# Antibody variants against ribosomal protein bS6

The target was small ribosomal subunit protein bS6 from Chloroflexota, possibly a single domain of it: MREYEVVVIVQPDLDDTAFADVVGRISGWIKDSGGEVSKTDVWGKRQLAYPIRKYNEGQYFLMNVKMAPTFGTELDRNLRFLEPVIRYMLVAK

The starting antibody Fv had these heavy (HC) and light (LC) chains, each numbered sequentially: VH: QVQLVQSGAEVKKPGSSVKVSCKASGYTFTDGHIHWVRQAPGQGLEWMGEINPLSGGIDYNQRFKGRVTITADESTSTAYMELSSLRSEDTAVYYCARPPNRKDTALDIWGQGTLVTVSS VL: DIVMTQTPLSLSVTPGQPASISCRSSQSVVNSYGRTFLHWYLQKPGQSPQLLIYEASNRFSGVPDRFSGSGSGTDFTLKISRVEAEDVGVYYCMQGFGKQYTFGQGTKLEIK

A model of the two together, with the target as the first chain:
């Protein structure tokens, strides 16, 4: 198990239920892999430093996680194709 | 300006290995994946794999059955592709390429290519 | 693996005439949100590939408007409304949806 920081920016037009579904889906993937989510920080809607596609803002959250490095690659792929996510950073600690 | 600059052409013997470098400039190296694509003479394009320089995560084309190793050095903004147990069929131009960001799969910037010739 | 099949494999076109290239995938390259992971490249003689069309229908920056892309699901088309001499080269479709990226076989475009 290795520690990661996962920063996720979600499109701004999701309501609270849809946003929570994105958070729950990502944490569910990590837990199902045998990993753990030690912290989830929701930062809310913020202006982007630069536009991403047609968006000028996004809904931010951060997770501190422990997971196998091999699952980190699968999480990267899952985040790439999770369309409500407009940007993500997966940072190994 | 955004560019990928690759190491020079190489001539190798069968059974040896080759390591091709790909230096990125004009953008933040860790913002997107680096891909490797090869092209044998007169043939089409073949994807070899990709690396996420930020996480260190890698996906390989299974066709190479562990003969390819992709790495990245963040401090020099350079990606590497090493192909081992070379065969004459590995004679090709090897390209690195990148998408604009991690959410994109279209490859907007390509290196100039590196010819690797494998001959006995 | 998602197999990409291009037709035709070769075209010979009189300058000013249209050209059309088909790309078919063995399975859908569209995600559950409707985003299409199908892209077109041109490789001019002696050059690296260059991006023409991304996500089926979007022209990349600097690509002339005589190039257009269309299609959905498994069936995609690249059209050139009026072929010019600079359009000579090999055209590839590529999918980035699957676990492994795959290219079509290529379509060589020549001027008559």
């Amino acid at each position: 198990m290795r520690e990661y920081e996962v920063v996720v920016i979600v499109q701004p037009d999701l309501d609270d239920t849809a946003f929570a579904d994105v958070v729950g889906r990502i944490s569910g993937w990590i837990k199902d892999s045998g990993g753990e989510v030690s912290k989830t920080d929701v930062w809310g809607k913020r202006q982007l430093a630069y536009p991403i596609r047609k968006y000028n803002e996004g809904q931010y959250f951060l997770m501190n996680v422990k997971m196998a490095p091999t699952f980190g690659t699968e999480l990267d792929r899952n985040l790439r194709f999770l369309e409500p996510v407009i940007r993500y950073m997966l940072v190994a600690k | 300006q955004v560019q990928l600059v690759q190491s020079g052409a190489e001539v190798k013997k069968p059974g040896s290995s080759v390591k091709v470098s790909c230096k990125a400039s004009g953008y933040t190296f860790t913002d997107g994946h680096i891909h490797w694509v090869r092209q044998a003479p007169g043939q089409g394009l073949e994807w070899m794999g990709e690396i996420n320089p930020l996480s260190g995560g890698i996906d390989y084309n299974q066709r190479f059955k562990g003969r390819v190793t992709i790495t990245a050095d963040e401090s020099t903004s350079t990606a590497y592709m090493e192909l081992s147990s070379l065969r004459s069929e590995d004679t090709a131009v090897y390209y690195c390429a990148r998408p604009p960001n991690r959410k994109d799969t279209a490859l907007d910037i390509w290196g100039q290519g590196t010819l690797v010739t494998v001959s006995s | 693996d998602i197999v990409m099949t291009q037709t035709p494999l070769s075209l010979s076109v009189t300058p000013g005439q249209p050209a059309s290239i088909s790309c078919r995938s063995s399975q859908s390259v569209v995600n559950s949100y409707g985003r299409t992971f199908l892209h077109w490249y041109l490789q001019k003689p002696g050059q690296s590939p260059q991006l023409l069309i991304y996500e089926a229908s979007n022209r990349f920056s600097g690509v002339p408007d005589r190039f257009s892309g269309s299609g959905s699901g498994t069936d995609f088309t690249l059209k050139i409304s009026r072929v010019e001499a600079e359009d000579v080269g090999v055209y590839y479709c590529m999918q980035g949806f699957g676990k492994q990226y795959t290219f079509g076989q290529g379509t060589k475009l020549e001027i008559k």

All structures and effects on binding came from computational prediction, and none was measured.

## 1. HC Gly57Phe

HC Gly57Phe, in CDR-H2, was predicted to improve binding, and the variant replaced the starting design as the parent. Glycine had only grazed target Thr73, whereas phenylalanine packed against target Tyr4, Met67, Pro69, Gly72, Thr73 and Leu90. The ring probably helped by covering a largely nonpolar patch where helix meets sheet.

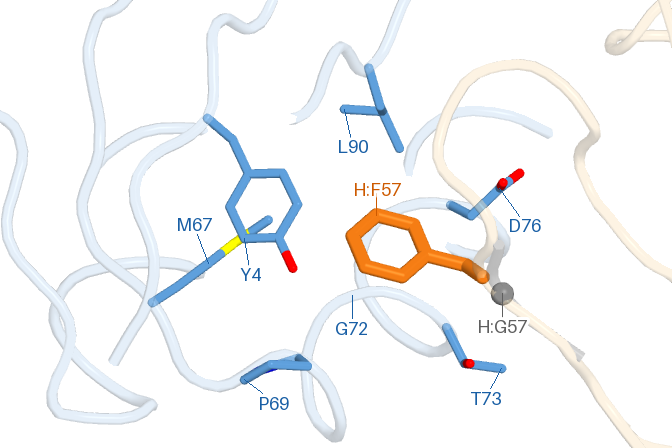
HC Gly57Phe, with the old residue in gray, the new in orange and target residues, including Tyr4, Met67 and Leu90, in blue. Dashes in these pictures mark polar contacts in a single prediction; only those that persist from model to model count as bonds in the text.

## 2. HC Leu54Trp

With HC Leu54Trp in CDR-H2, the modelled interface deteriorated sharply, and the parent was kept. Leucine had rested on target strand residues Met89 and Val91. The indole may have been too large for this site, but no reliable pose was obtained to show its contacts.

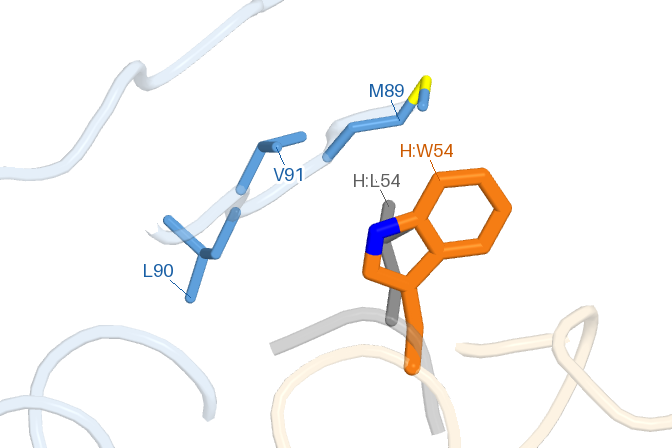
HC Leu54Trp beside target Met89, Leu90 and Val91.

## 3. HC His33Ile

The CDR-H1 edit HC His33Ile was predicted to weaken binding greatly and was dropped. Histidine had hydrogen-bonded to Asp76 and Arg80 on the target helix, while isoleucine only brushed Arg80. LC Phe97 also lost its packing against target Phe81. A hydrocarbon side chain apparently could not serve the two charged partners.

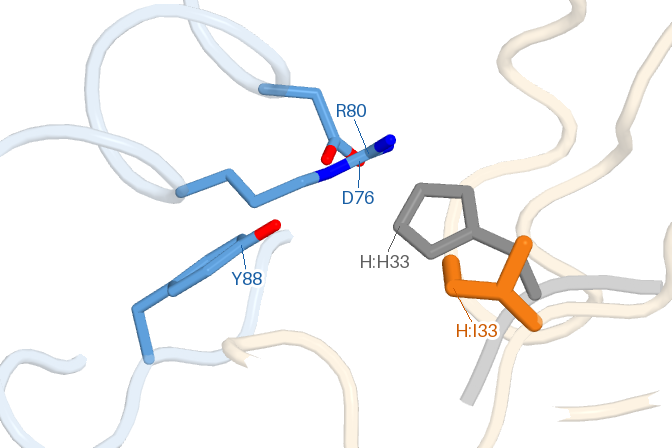
HC His33Ile with target Asp76, Arg80 and Tyr88.

## 4. HC Phe57Ala

HC Phe57Ala was predicted to impair binding, so phenylalanine stayed. Alanine touched target Thr73 and Asp76 but reached none of the ring's other partners, including Tyr4, Met67 and Leu90. A methyl group seemed too small to cover this patch.

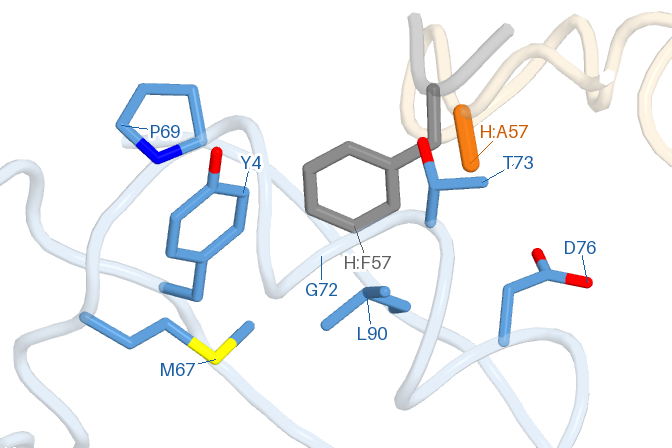
HC Phe57Ala among target Tyr4, Met67, Thr73, Asp76 and Leu90.

## 5. HC Ser55Met

The modelled interface deteriorated with HC Ser55Met in CDR-H2, and the edit was not retained. Both side chains lay against target Leu90, but in the variant HC Leu54 lost contact with target Val91, and HC Phe57 with target Met67. The longer side chain may have displaced its neighbours.

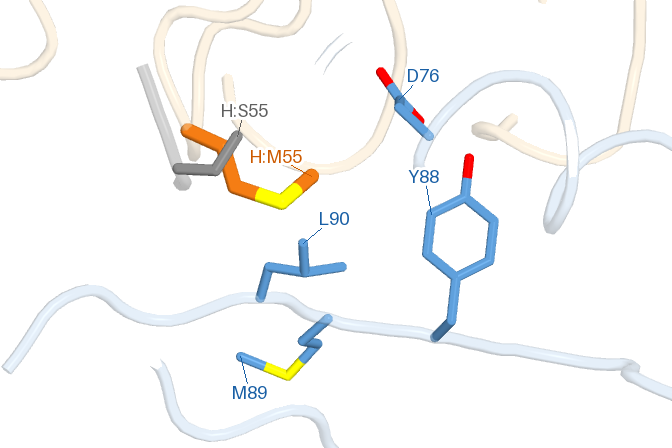
HC Ser55Met near target Asp76 and Leu90.

## 6. HC Ile58Thr

HC Ile58Thr, also in CDR-H2, was predicted to strengthen binding and gave the new parent. Either residue hydrogen-bonded to target Thr73 through its own backbone, and the only contact change was that HC Phe57 no longer packed against that threonine. The contacts did not explain the gain.

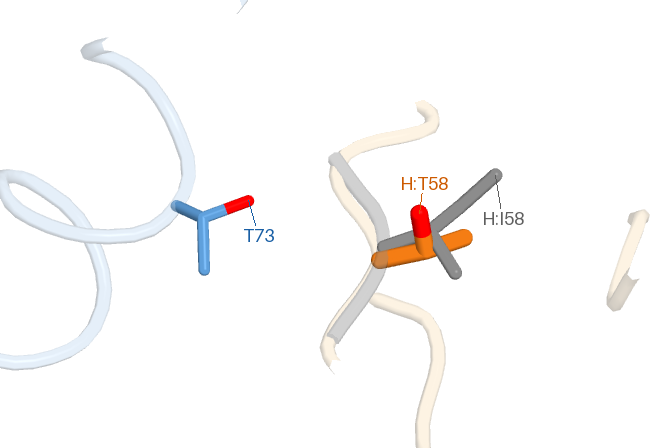
HC Ile58Thr next to target Thr73.

## 7. HC Asn101Asp

HC Asn101Asp, in CDR-H3, left predicted binding essentially unchanged, and the parent stood. Neither residue made a lasting contact with the target, so the added negative charge presumably had no partner to act on.

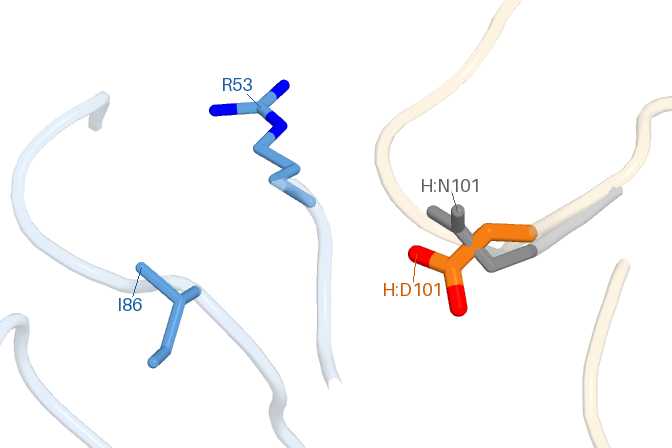
HC Asn101Asp with target Arg53 and Ile86.

## 8. HC Arg102Asp

With HC Arg102Asp in CDR-H3, the modelled interface improved, and this variant became the parent. Arginine had placed a positive charge close to target Arg87. Aspartate formed a salt bridge with it instead, while preserving the packing against target Tyr88 and the hydrogen bond to that residue's backbone. Turning repulsion into attraction was the likely benefit.

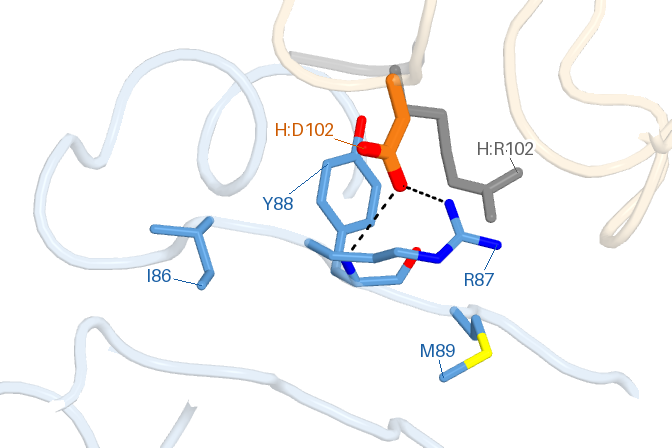
HC Arg102Asp beside target Arg87 and Tyr88.

## 9. HC Asp102Trp

HC Asp102Trp was predicted to impair binding severely, and aspartate was retained. Tryptophan spread over target Leu79, Arg80 and Val85 through Tyr88 and bonded to the Ile86 backbone, but gave up the Arg87 salt bridge and the Tyr88 backbone bond. HC Leu54, Ser55 and Phe57 each lost a contact too. The broader packing apparently could not repay these losses.

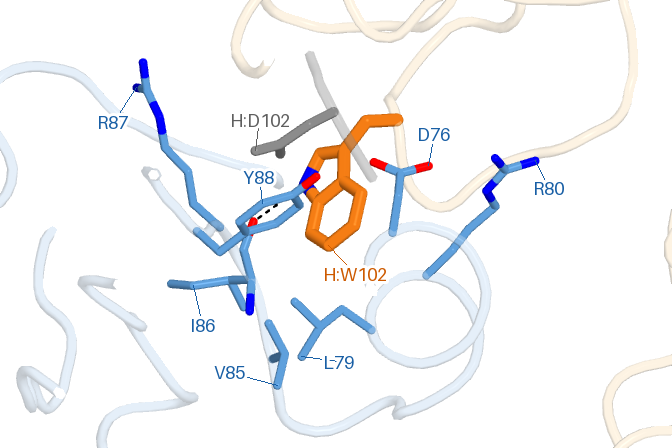
HC Asp102Trp among target Leu79, Arg80, Ile86, Arg87 and Tyr88.

## 10. HC Lys103Gln

The CDR-H3 edit HC Lys103Gln was predicted to weaken binding and was set aside. Lysine had hydrogen-bonded to the backbone of target Leu79, Arg80, Leu82 and Val85, where the helix runs into a loop. Glutamine kept most of these bonds but lost the one to Leu82, along with packing against target Tyr88. Carbonyls exposed at a helix end attract positive charge, which may explain why a neutral amide fell short.

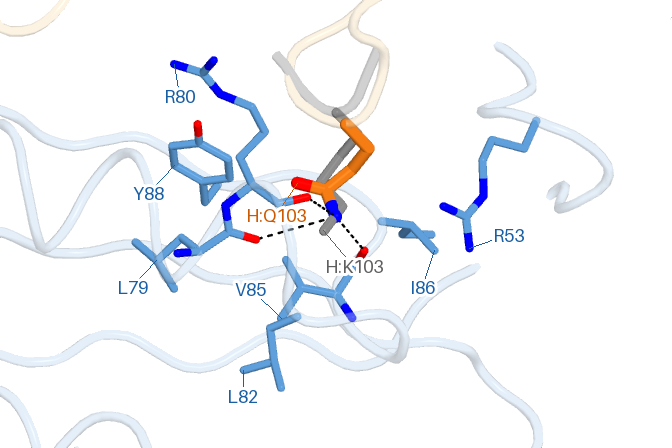
HC Lys103Gln with target Leu79, Arg80, Leu82 and Val85.

## 11. HC Thr105Glu

After HC Thr105Glu in CDR-H3, the modelled interface deteriorated, so the parent remained. Threonine had packed against target Phe81, which glutamate scarcely reached, and the salt bridge from HC Asp102 to target Arg87 disappeared. A carboxylate was probably a poor neighbour for the aromatic ring.

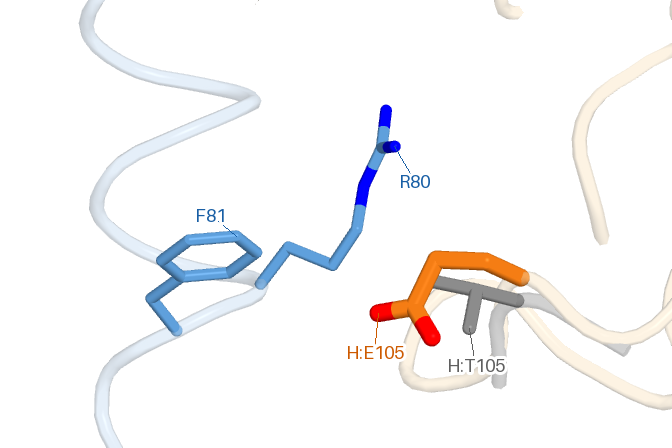
HC Thr105Glu near target Arg80 and Phe81.

## 12. HC Ser55Arg

HC Ser55Arg was predicted to weaken binding greatly and was not carried forward. Serine had sat against target Leu90, but the variant could not be placed with confidence, leaving its contacts unknown. Together with the methionine result, this suggested little room for a long side chain.

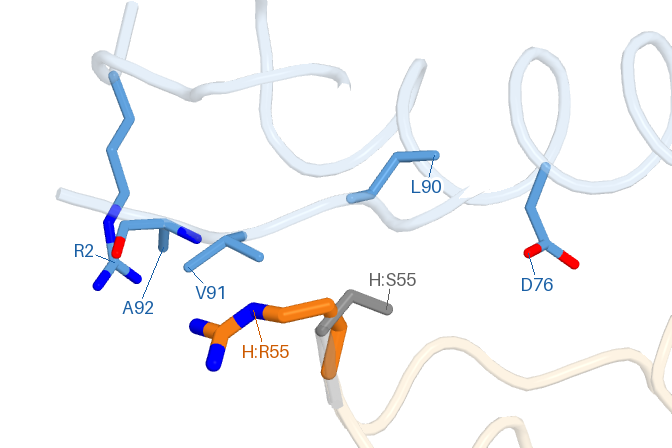
HC Ser55Arg with target Arg2, Asp76 and Leu90.

## 13. LC Tyr101Thr

The modelled interface was about as good with LC Tyr101Thr in CDR-L3, and the parent was kept. Tyrosine's hydrogen bond to target Arg80 vanished, and threonine found no stable partner, while LC Asn31 gained a bond to target Glu83. Either the tyrosine bond contributed little or the new one offset its loss.

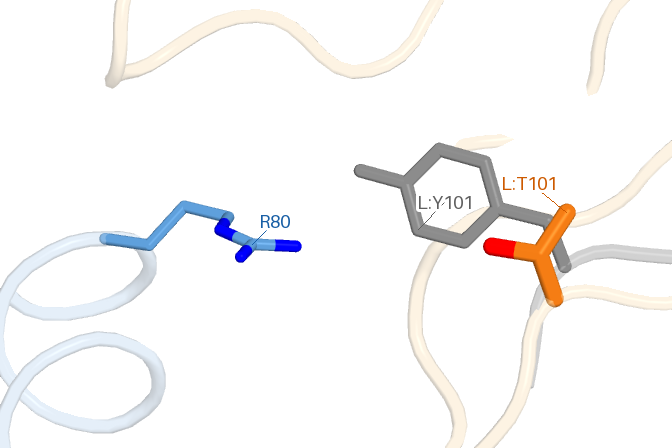
LC Tyr101Thr beside target Arg80.

## 14. HC Glu50Leu

HC Glu50Leu, in CDR-H2, was predicted to impair binding and was dropped. Glutamate had formed a salt bridge with target Arg80. Leucine hardly touched that arginine, which also lost its hydrogen bond from HC His33, and LC Phe97 came away from target Arg77 and Phe81. A new salt bridge between HC Asp59 and target Arg77 apparently could not compensate for disrupting the polar network around Arg80.

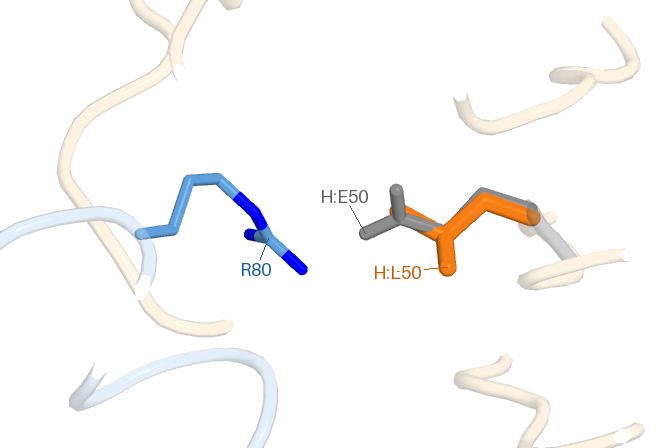
HC Glu50Leu next to target Arg80.

## 15. HC Asp104Asn

With HC Asp104Asn in CDR-H3, the modelled interface deteriorated, and aspartate stayed. Its salt bridge to target loop residue Arg53 gave way to an asparagine with no persistent contact. HC Asp102 also lost its polar links to target Arg87 and Tyr88. Since the side chains were nearly equal in size, charge was the probable cause.

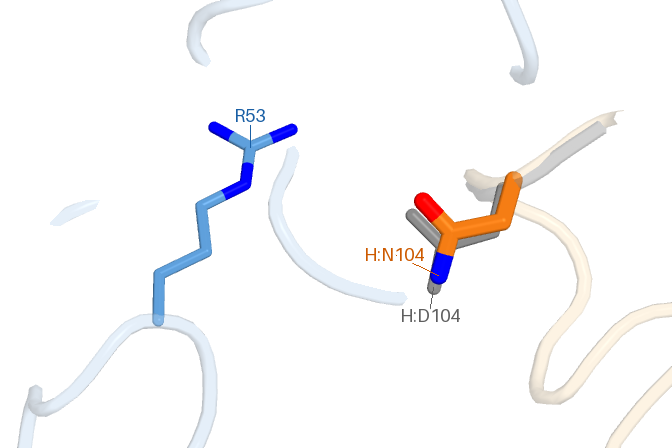
HC Asp104Asn with target Arg53.

## 16. LC Gly96Phe

LC Gly96Phe, in CDR-L3, made little difference to predicted binding and was not adopted. Glycine had only skimmed target Phe81, whereas the new ring packed against both Arg80 and Phe81. However, LC Phe97 lost its own contact with Phe81, and LC Tyr33 and Tyr101 lost hydrogen bonds to target Arg25 and Arg80, respectively. Gains and losses seemed to cancel.

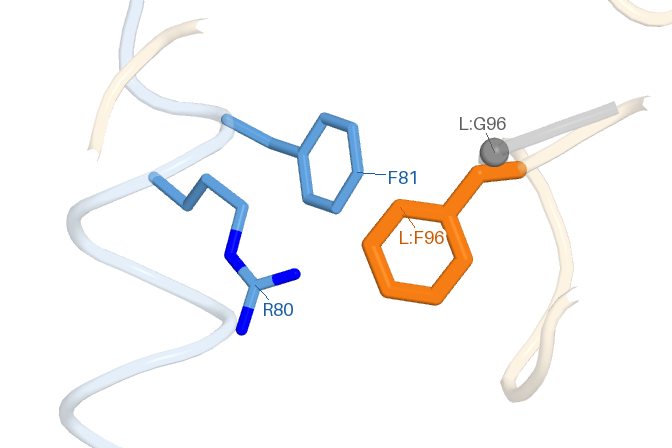
LC Gly96Phe beside target Arg80 and Phe81.

## 17. HC Lys103Tyr

HC Lys103Tyr was predicted to impair binding severely, leaving the parent in place. Tyrosine lay against target Arg53 and Ile86 and made none of lysine's hydrogen bonds to the target backbone. The rigid ring probably could not bring its hydroxyl into the site at the helix end.

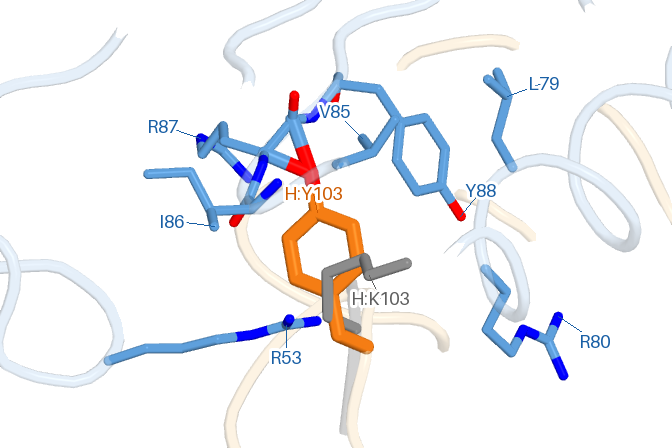
HC Lys103Tyr among target Arg53, Leu79, Val85 and Ile86.

## 18. HC Lys103Met

The modelled interface deteriorated sharply with HC Lys103Met, and lysine was retained. Methionine preserved the packing against target Arg80, Val85, Ile86 and Tyr88 but lost every bond to the backbone. HC Asp102, LC Arg35 and LC Phe97 also lost polar contacts. Because glutamine had kept some of the backbone bonds and suffered less, they appeared to matter more than shape alone.

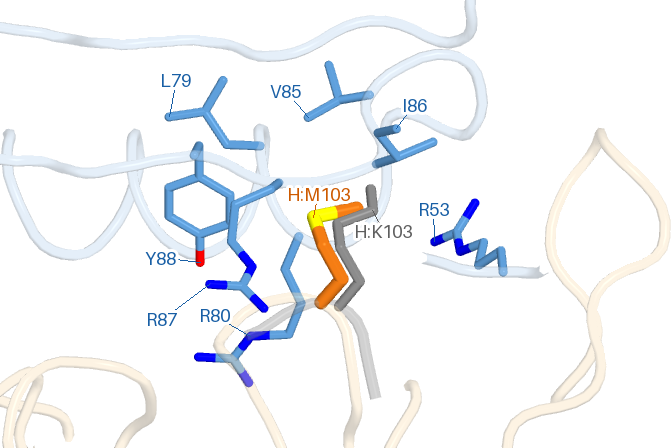
HC Lys103Met with target Arg80, Val85, Ile86 and Tyr88.

## The resulting design

The best design was variant 8, carrying HC Gly57Phe+Ile58Thr+Arg102Asp, and it was predicted to bind far better than the starting Fv.

Its sequence was: VH: QVQLVQSGAEVKKPGSSVKVSCKASGYTFTDGHIHWVRQAPGQGLEWMGEINPLSGFTDYNQRFKGRVTITADESTSTAYMELSSLRSEDTAVYYCARPPNDKDTALDIWGQGTLVTVSS VL: DIVMTQTPLSLSVTPGQPASISCRSSQSVVNSYGRTFLHWYLQKPGQSPQLLIYEASNRFSGVPDRFSGSGSGTDFTLKISRVEAEDVGVYYCMQGFGKQYTFGQGTKLEIK

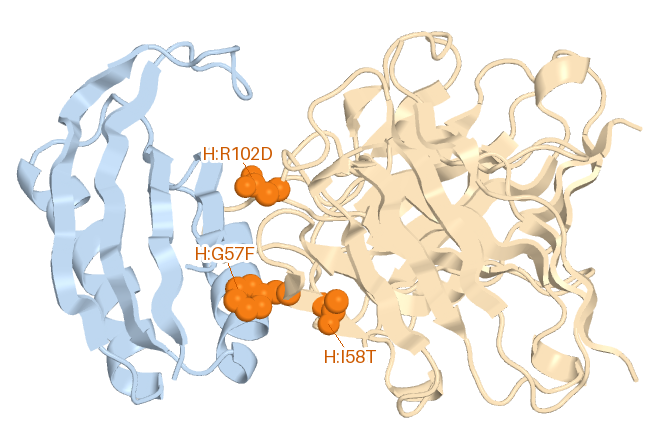
The whole complex, with the target in pale blue, the binder in pale orange and the side chains from HC Gly57Phe+Ile58Thr+Arg102Asp as orange spheres.

## What bS6 wants from a binder

The predictions favored a heavy chain that matched the target's polar groups closely. HC 103 needed lysine, a flexible, positively charged donor for the backbone at the end of the target helix. Acidic residues at HC 50, 102 and 104 paired with target Arg80, Arg87 and Arg53, respectively, and HC His33 hydrogen-bonded to target Asp76 and Arg80.

Around these contacts, the models favored side chains sized to their sites: an aromatic ring at HC 57 over target Tyr4, Met67 and Leu90, leucine at HC 54 on the strand, a small serine at HC 55, and threonine at HC 105 beside target Phe81. Threonine was also preferred at HC 58, for no evident reason. The single edits tested at HC 101, LC 96 and LC 101 were tolerated without benefit.

The predictions argued against bulky replacements at HC 54, 55 and 102, positive charge beside target Arg87, a carboxylate at HC 105, and neutral substitutes for HC Lys103 or the three paired acids. Nonpolar packing, even when extensive, did not make up for the salt bridges and backbone hydrogen bonds of CDR-H3.